# Side-chain changes in a minibinder against fluoroacetyl-CoA thioesterase

The starting design is a 70-residue minibinder that lays its first helix across a sheet and neighboring helices of bacterial fluoroacetyl-CoA thioesterase. A loop then leads into the binder's first strand, which pairs with the edge of that sheet. All structures and binding outcomes here come from computational modelling of the interface, not from measurement.

Target sequence: MSAEIKPGLKGEARIKVDENSTAITYESGSVRVFATPAMVRLMEKAALSSVDPLLEPGLTTVGTKVEVKHLSATPVGMEVVVTSRLVEADGKRLLFEVEARDEAELIGSGLHERFIVKKESFLKRTEGKLTSR

Starting design: SKEEAIAEEAPMLFDENLPRMLRLMAPFFGPNSTLSIERDVYDGLFELKARARTAAGEIVFYSIIRRLSQ

The two are predicted to dock like this:
């Protein structure tokens, strides 16, 4: 692990809620609000962006745990900001606290775990799908 | 090694299957709900486990099971 990747490392990601971040998820309702899967993806993006640039060449991270609460609805047109903070670094395992806020309030919070992997292994697995079609 | 290959494969299987799990869980989560998704590896299998507590207080479980390539 790089000397720079240690507890306290912070990340951030933003999205303006639009129809693309609501449409797929709300088959169970007709309310146009920010979807929980979109919030999860933004949380992943915040954590990923905080750590991956600091890794040695040839390494990246992938998610290995999501444990979150979605606390309040956010309408189309509002901005959501997610922040992440690295709270544990244990070998290849990285645990983040994550928070999502819209323009009015905290809308989600929880834990996200990522695992350091070799890019080559990831690419090899992805390319394997093409050869097995 | 076999153990090393499995250790690399399990996180990638999580990443590959997370989008599908989120779509499966979508009817059950939203504001005032909780969601937990985590993995387990045993007996040559990968299991992605999801648990939601819905806004109505119901508990929903899903799992996706894949065979490890080893």

The binder's helix presents glutamates to target Lys118 and Arg125, while its strand hydrogen-bonds to the backbone of target Val66, Val68 and His70. Each mutant changes the binder and is compared with the template, the best design up to that point.

## Thr34Ser

Thr34, on the pairing strand, rests against target Lys69. Changing it to serine is computed to be strongly favorable, and this mutant becomes the template. Ser34 keeps the contact, while binder Arg39 gains a salt bridge to target Glu113 and a hydrogen bond to the backbone of target Thr64. Losing the methyl group may let the strand settle better.

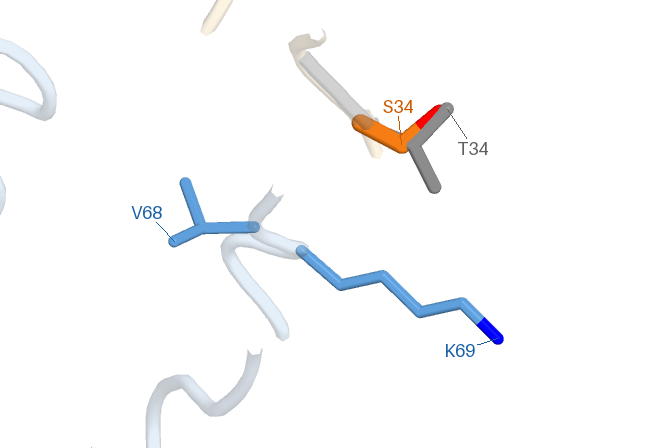
Thr34Ser beside target Val68 and Lys69, with the old side chain gray, the new one orange and target residues blue. These views use one predicted model apiece and draw its polar contacts as dashes; some don't hold up in repeat predictions, and the text doesn't count them.

## Glu8Trp and Pro11Ile

In the helix, Glu8 touches target Val117 and hydrogen-bonds to Ser121 and the Lys118 backbone, while Pro11 lies on target Thr64 and Phe115. The pair of changes is predicted to be severely damaging. Trp8 reaches target Phe122 and Ile11 adds target Val62, but the hydrogen bonds vanish and binder Met12 loses some packing. Added bulk probably disturbs the helix's fit.

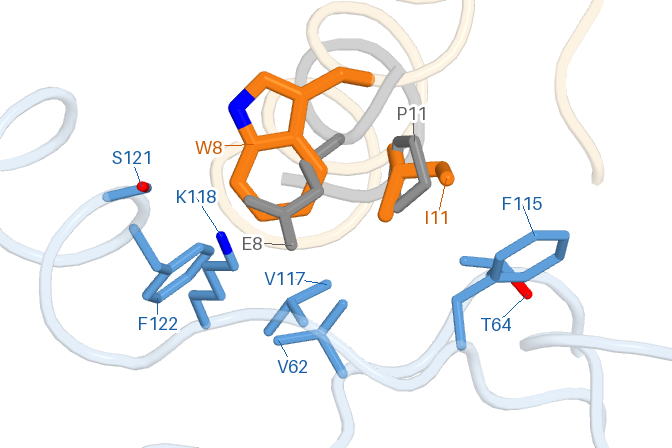
Glu8Trp and Pro11Ile with target Val62, Thr64, Phe115, Val117, Lys118, Ser121 and Phe122.

## Glu4Pro and Glu16Leu

Helix residues Glu4 and Glu16 form salt bridges with target Lys118 and Arg125, respectively. Replacing both is computed to be highly unfavorable. Pro4 makes no lasting contact, and Leu16 shifts to target Phe122. Lost polar contacts and proline's strain on a helix could each contribute.

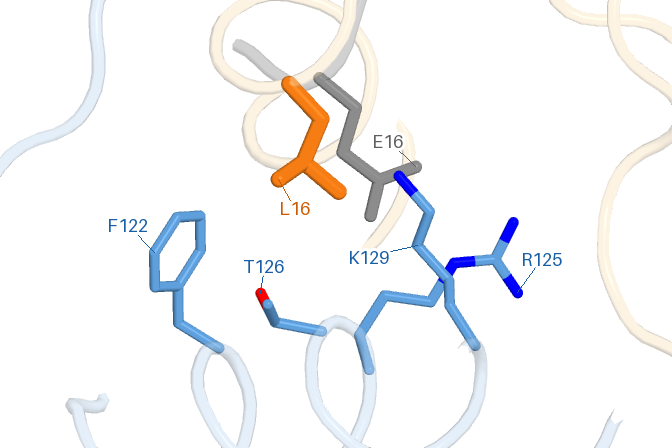
Glu16Leu near target Phe122, Arg125, Thr126 and Lys129.

## Glu16Ser

Here Glu16, which lies against target Arg125 and pairs with its charge, changes alone. Serine is predicted to be very damaging. It has no stable partner, and binder Glu4 and Glu8 also let go of target Lys118. Serine is probably too short to reach the target's helix.

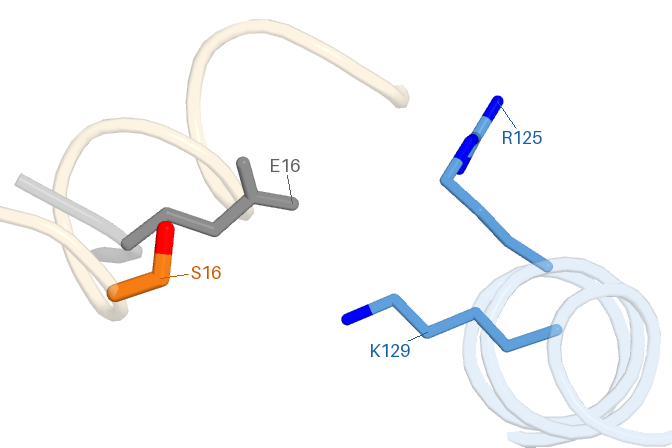
Glu16Ser with target Arg125 and Lys129.

## Pro31Arg

Pro31, in the loop before the strand, nestles against target His70, Ser72 and Ala73. Arginine here is computed to be strongly unfavorable. The mutant cannot be placed reliably on the target, so its contacts are unknown. Proline's compact, rigid ring may be needed to shape the turn.

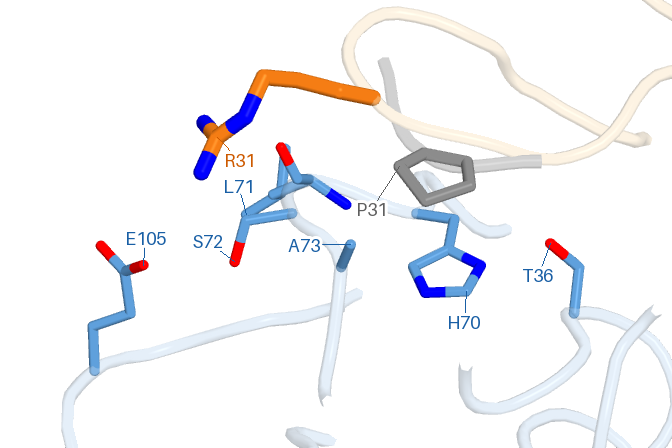
Pro31Arg laid onto the template's pose, near target His70, Ser72 and Ala73.

## Glu4Trp and Asp15Ile

Glu4 pairs with target Lys118, and Asp15, farther along the helix, touches target Val62. Making both hydrophobic is predicted to be severely damaging. No trustworthy binding arrangement emerges, so contacts cannot show which change is responsible.

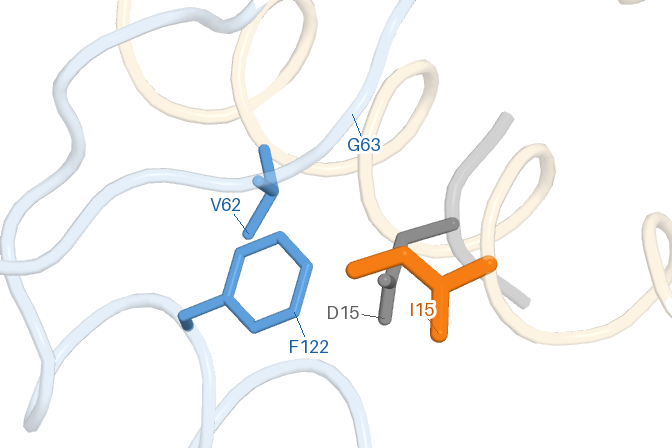
Asp15Ile with target Val62, Gly63 and Phe122.

## Asn32Gly and Arg39Tyr

At the strand's start, Asn32 bonds backbone to backbone with target His70. Farther along, Arg39 engages target Thr64 and Glu113. This mutant is predicted to be advantageous and becomes the template. Gly32 retains the backbone bond, Tyr39 keeps only the packing on target Thr64, and binder Gly30 gains a backbone hydrogen bond to target Thr36. Glycine may ease the turn, though neither change is tested alone.

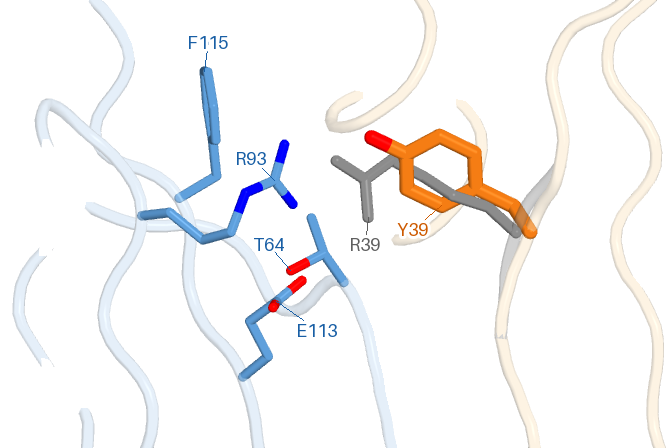
Arg39Tyr among target Thr64, Arg93, Glu113 and Phe115.

## Phe29Leu and Ser36Leu

Loop residue Phe29 sits on target Thr36 and Pro37, while strand residue Ser36 only grazes target Val66 and Glu67. The two leucines are computed to be favorable, and both join the template. Leu29 touches just target Thr36, and Leu36 lies against target Glu67. Binder Glu8 and Glu9 gain salt bridges to target Lys92 and Arg125, respectively. Fuller packing along the strand may contribute to the gain.

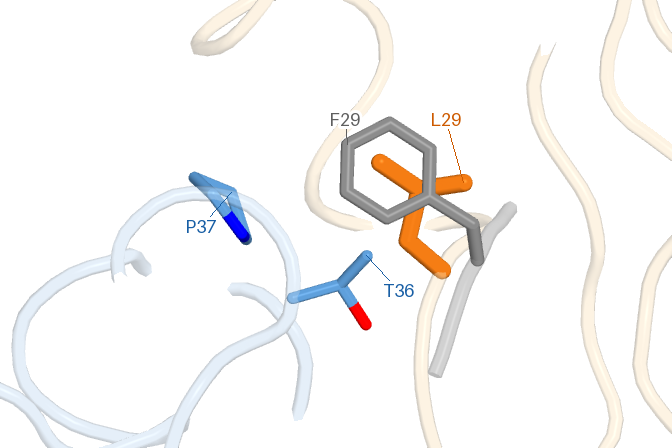
Phe29Leu beside target Thr36 and Pro37.

## Pro11Val and Pro27Gly

Pro11 contacts target Thr64 and Phe115, and Pro27, at the helix's end, skims target Glu27 and Ser28. The changes are predicted to be tolerated, with no clear gain, so the template stays. Val11 adds target Val62, but binder Glu4 and Glu8 lose their salt bridges. These effects may cancel.

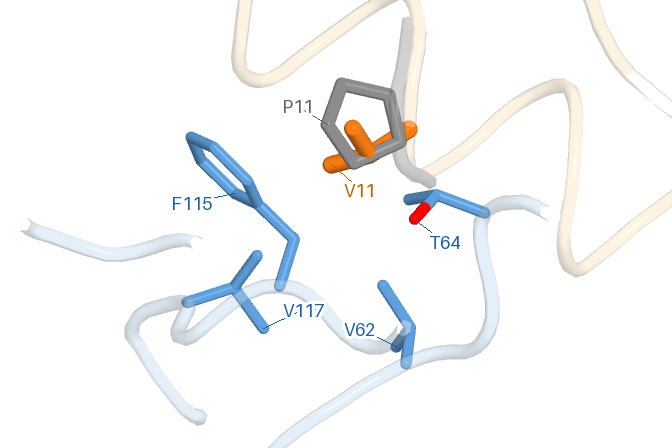
Pro11Val with target Val62, Thr64, Phe115 and Val117.

## Asp15Ile and Ala26Ser

Asp15 touches target Val62 and sits near the like charge of target Glu44. Ala26, late in the helix, meets target Ser28. Together the changes are computed to be unfavorable. Both new residues keep the packing and the charge repulsion is gone, so the contacts do not explain the result.

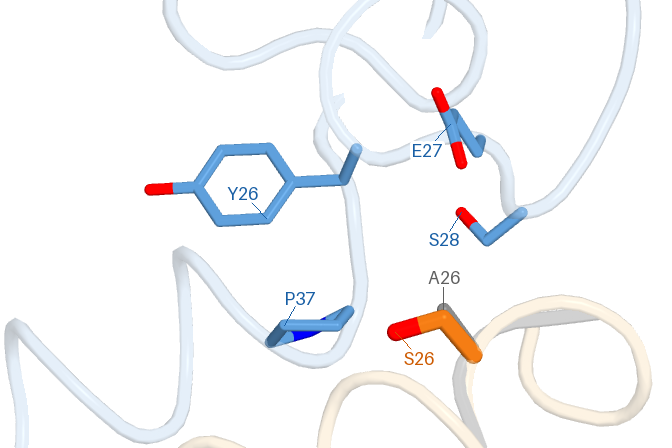
Ala26Ser near target Tyr26, Glu27, Ser28 and Pro37.

## Leu13Phe

Helix residue Leu13 leans on target Arg125. Phenylalanine in its place is predicted to be damaging. It holds no consistent contact, and the salt bridges of binder Glu4 and Glu8 disappear. A rigid ring probably fits beside the arginine less well than an aliphatic chain.

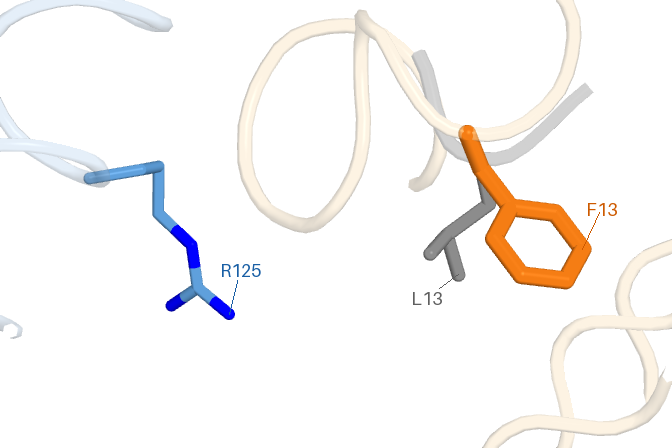
Leu13Phe and target Arg125.

## Met12Ile and Glu16Gln

Met12 reaches from the helix to target Val117, Ser121, Phe122 and Arg125, and Glu16 pairs with that arginine. The mutant is computed to be neutral and is not carried forward. Ile12 loses target Val117, Gln16 only brushes the target, and binder Asp15 gains a hydrogen bond to the backbone of target Gly63. Set against serine, glutamine suggests that a long polar side chain matters more here than the charge itself.

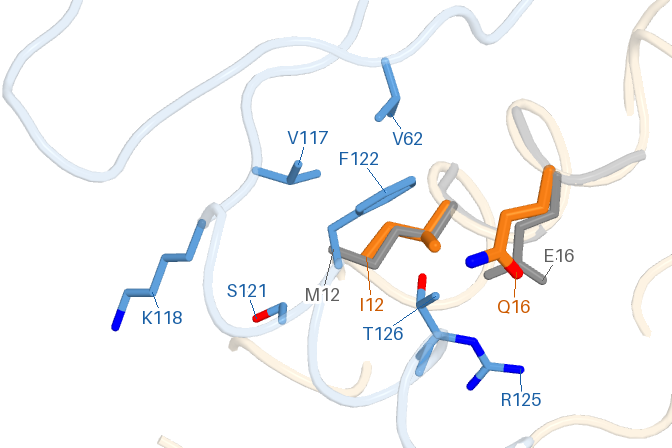
Met12Ile and Glu16Gln with target Val117, Ser121, Phe122, Arg125 and Thr126.

## Pro27Thr and Pro31Ser

Pro27 lies at the fringe of target Glu27 and Ser28, whereas Pro31 fits against target His70, Ser72 and Ala73. Exchanging both is predicted to be highly damaging, and the binder's placement becomes uncertain. The resemblance to Pro31Arg points to loss of that proline, although Thr27 may contribute.

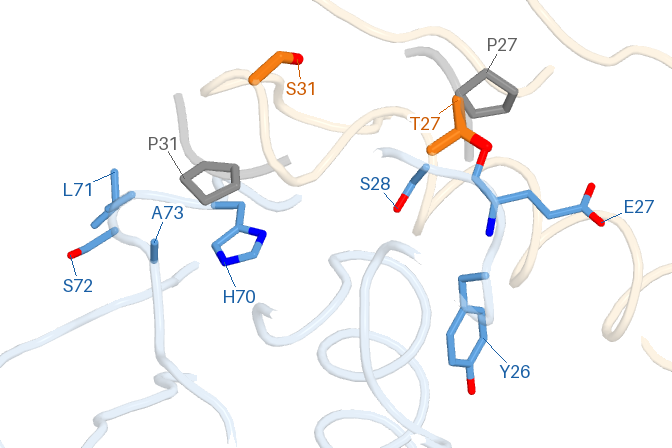
Pro27Thr and Pro31Ser laid onto the template's pose, near target Glu27, Ser28, His70, Ser72 and Ala73.

## Met12Ile and Tyr62Phe

Met12 covers target Val117, Ser121, Phe122 and Arg125, while Tyr62, on the binder's third strand, has no regular target partner. These changes are predicted to be tolerated, leaving the template as it is. Ile12 retains only target Ser121 and Phe122, and binder Glu9 loses its salt bridge. New contacts from binder Asp15, Leu18 and Leu35 to the target's edge strand may compensate.

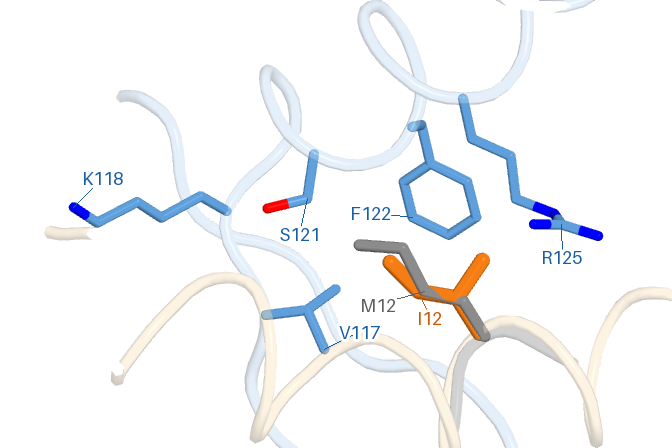
Met12Ile among target Val117, Lys118, Ser121, Phe122 and Arg125.

## Leu13Met and Ile37Leu

Leu13 rests on target Arg125, and strand residue Ile37 bonds to target Val66 through the backbone. The combination is computed to make little difference and is not kept. Both contacts survive, and Leu37 adds packing on that valine. Flexible methionine can apparently follow the arginine where phenylalanine cannot.

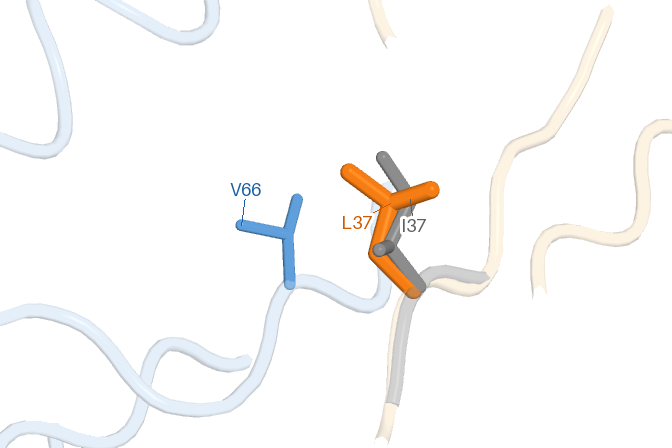
Ile37Leu beside target Val66.

## Asp43Asn and Tyr62Lys

Neither loop residue Asp43 nor strand residue Tyr62 stays in contact with the target. The mutant is predicted to be tolerated without benefit, and the template stands. The new residues also make no lasting contact, which likely explains the indifference.

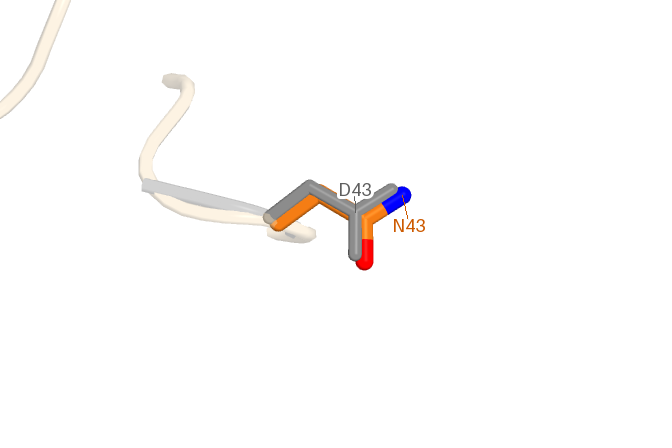
Asp43Asn, with no target residue close enough to draw.

## Glu8Tyr and Phe14Tyr

Glu8 engages target Lys92, Val117, Lys118 and Ser121, and Phe14 lies over target Gly63, Thr64 and Lys65. Tyrosine at both helix positions is computed to be unfavorable. Tyr14 adds a hydrogen bond to the backbone of target Lys65. Tyr8 trades the salt bridge with target Lys92 for a hydrogen bond and loses target Lys118 and Ser121. As with tryptophan, disrupting the glutamate's polar network is a plausible cause.

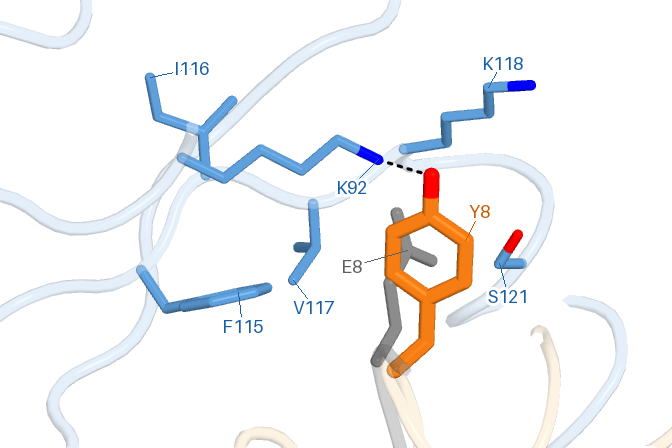
Glu8Tyr with target Lys92, Val117, Lys118 and Ser121.

## Thr34Ser, Asn32Gly, Arg39Tyr, Phe29Leu and Ser36Leu together

The best design of the series carries these five changes. It is computed to be far more favorable than the start, and its interface is predicted with confidence.

Final design: SKEEAIAEEAPMLFDENLPRMLRLMAPFLGPGSSLLIEYDVYDGLFELKARARTAAGEIVFYSIIRRLSQ

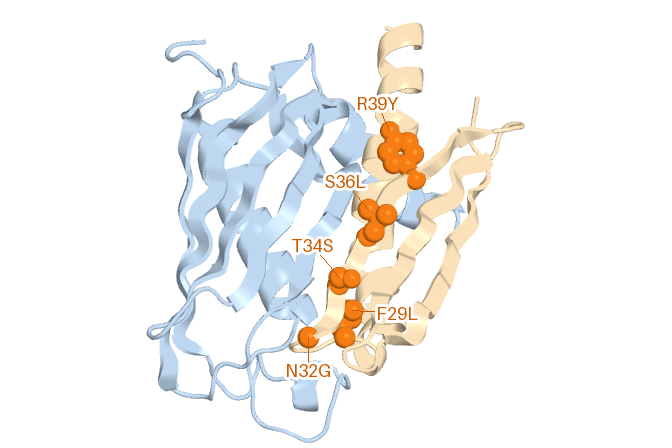
The final complex, with the target pale blue, the binder pale orange and side chains that differ from the start as orange spheres.

## What the target wants from a binder

Along the binder's strand, the predictions favor backbone pairing with target Val66, Val68 and His70, and a small serine at position 34, the only gain traced to a single change. Gly32 with Tyr39, and Leu29 with Leu36, are favored as pairs. The loop does best with Pro31 against target His70, Ser72 and Ala73.

On the helix, the predictions favor glutamates at 4 and 8 facing the target's lysines, with an aliphatic residue at 13 and a long polar one at 16 beside target Arg125. Nonpolar residues at binder positions 11, 12 and 14 supply packing, while positions 43 and 62 appear permissive.

The predictions argue against replacing Pro31, shortening Glu16 to serine or placing phenylalanine at 13. Aromatic residues at 8, proline or tryptophan at 4, and isoleucine at 15 also look best avoided, though that evidence comes only from paired changes.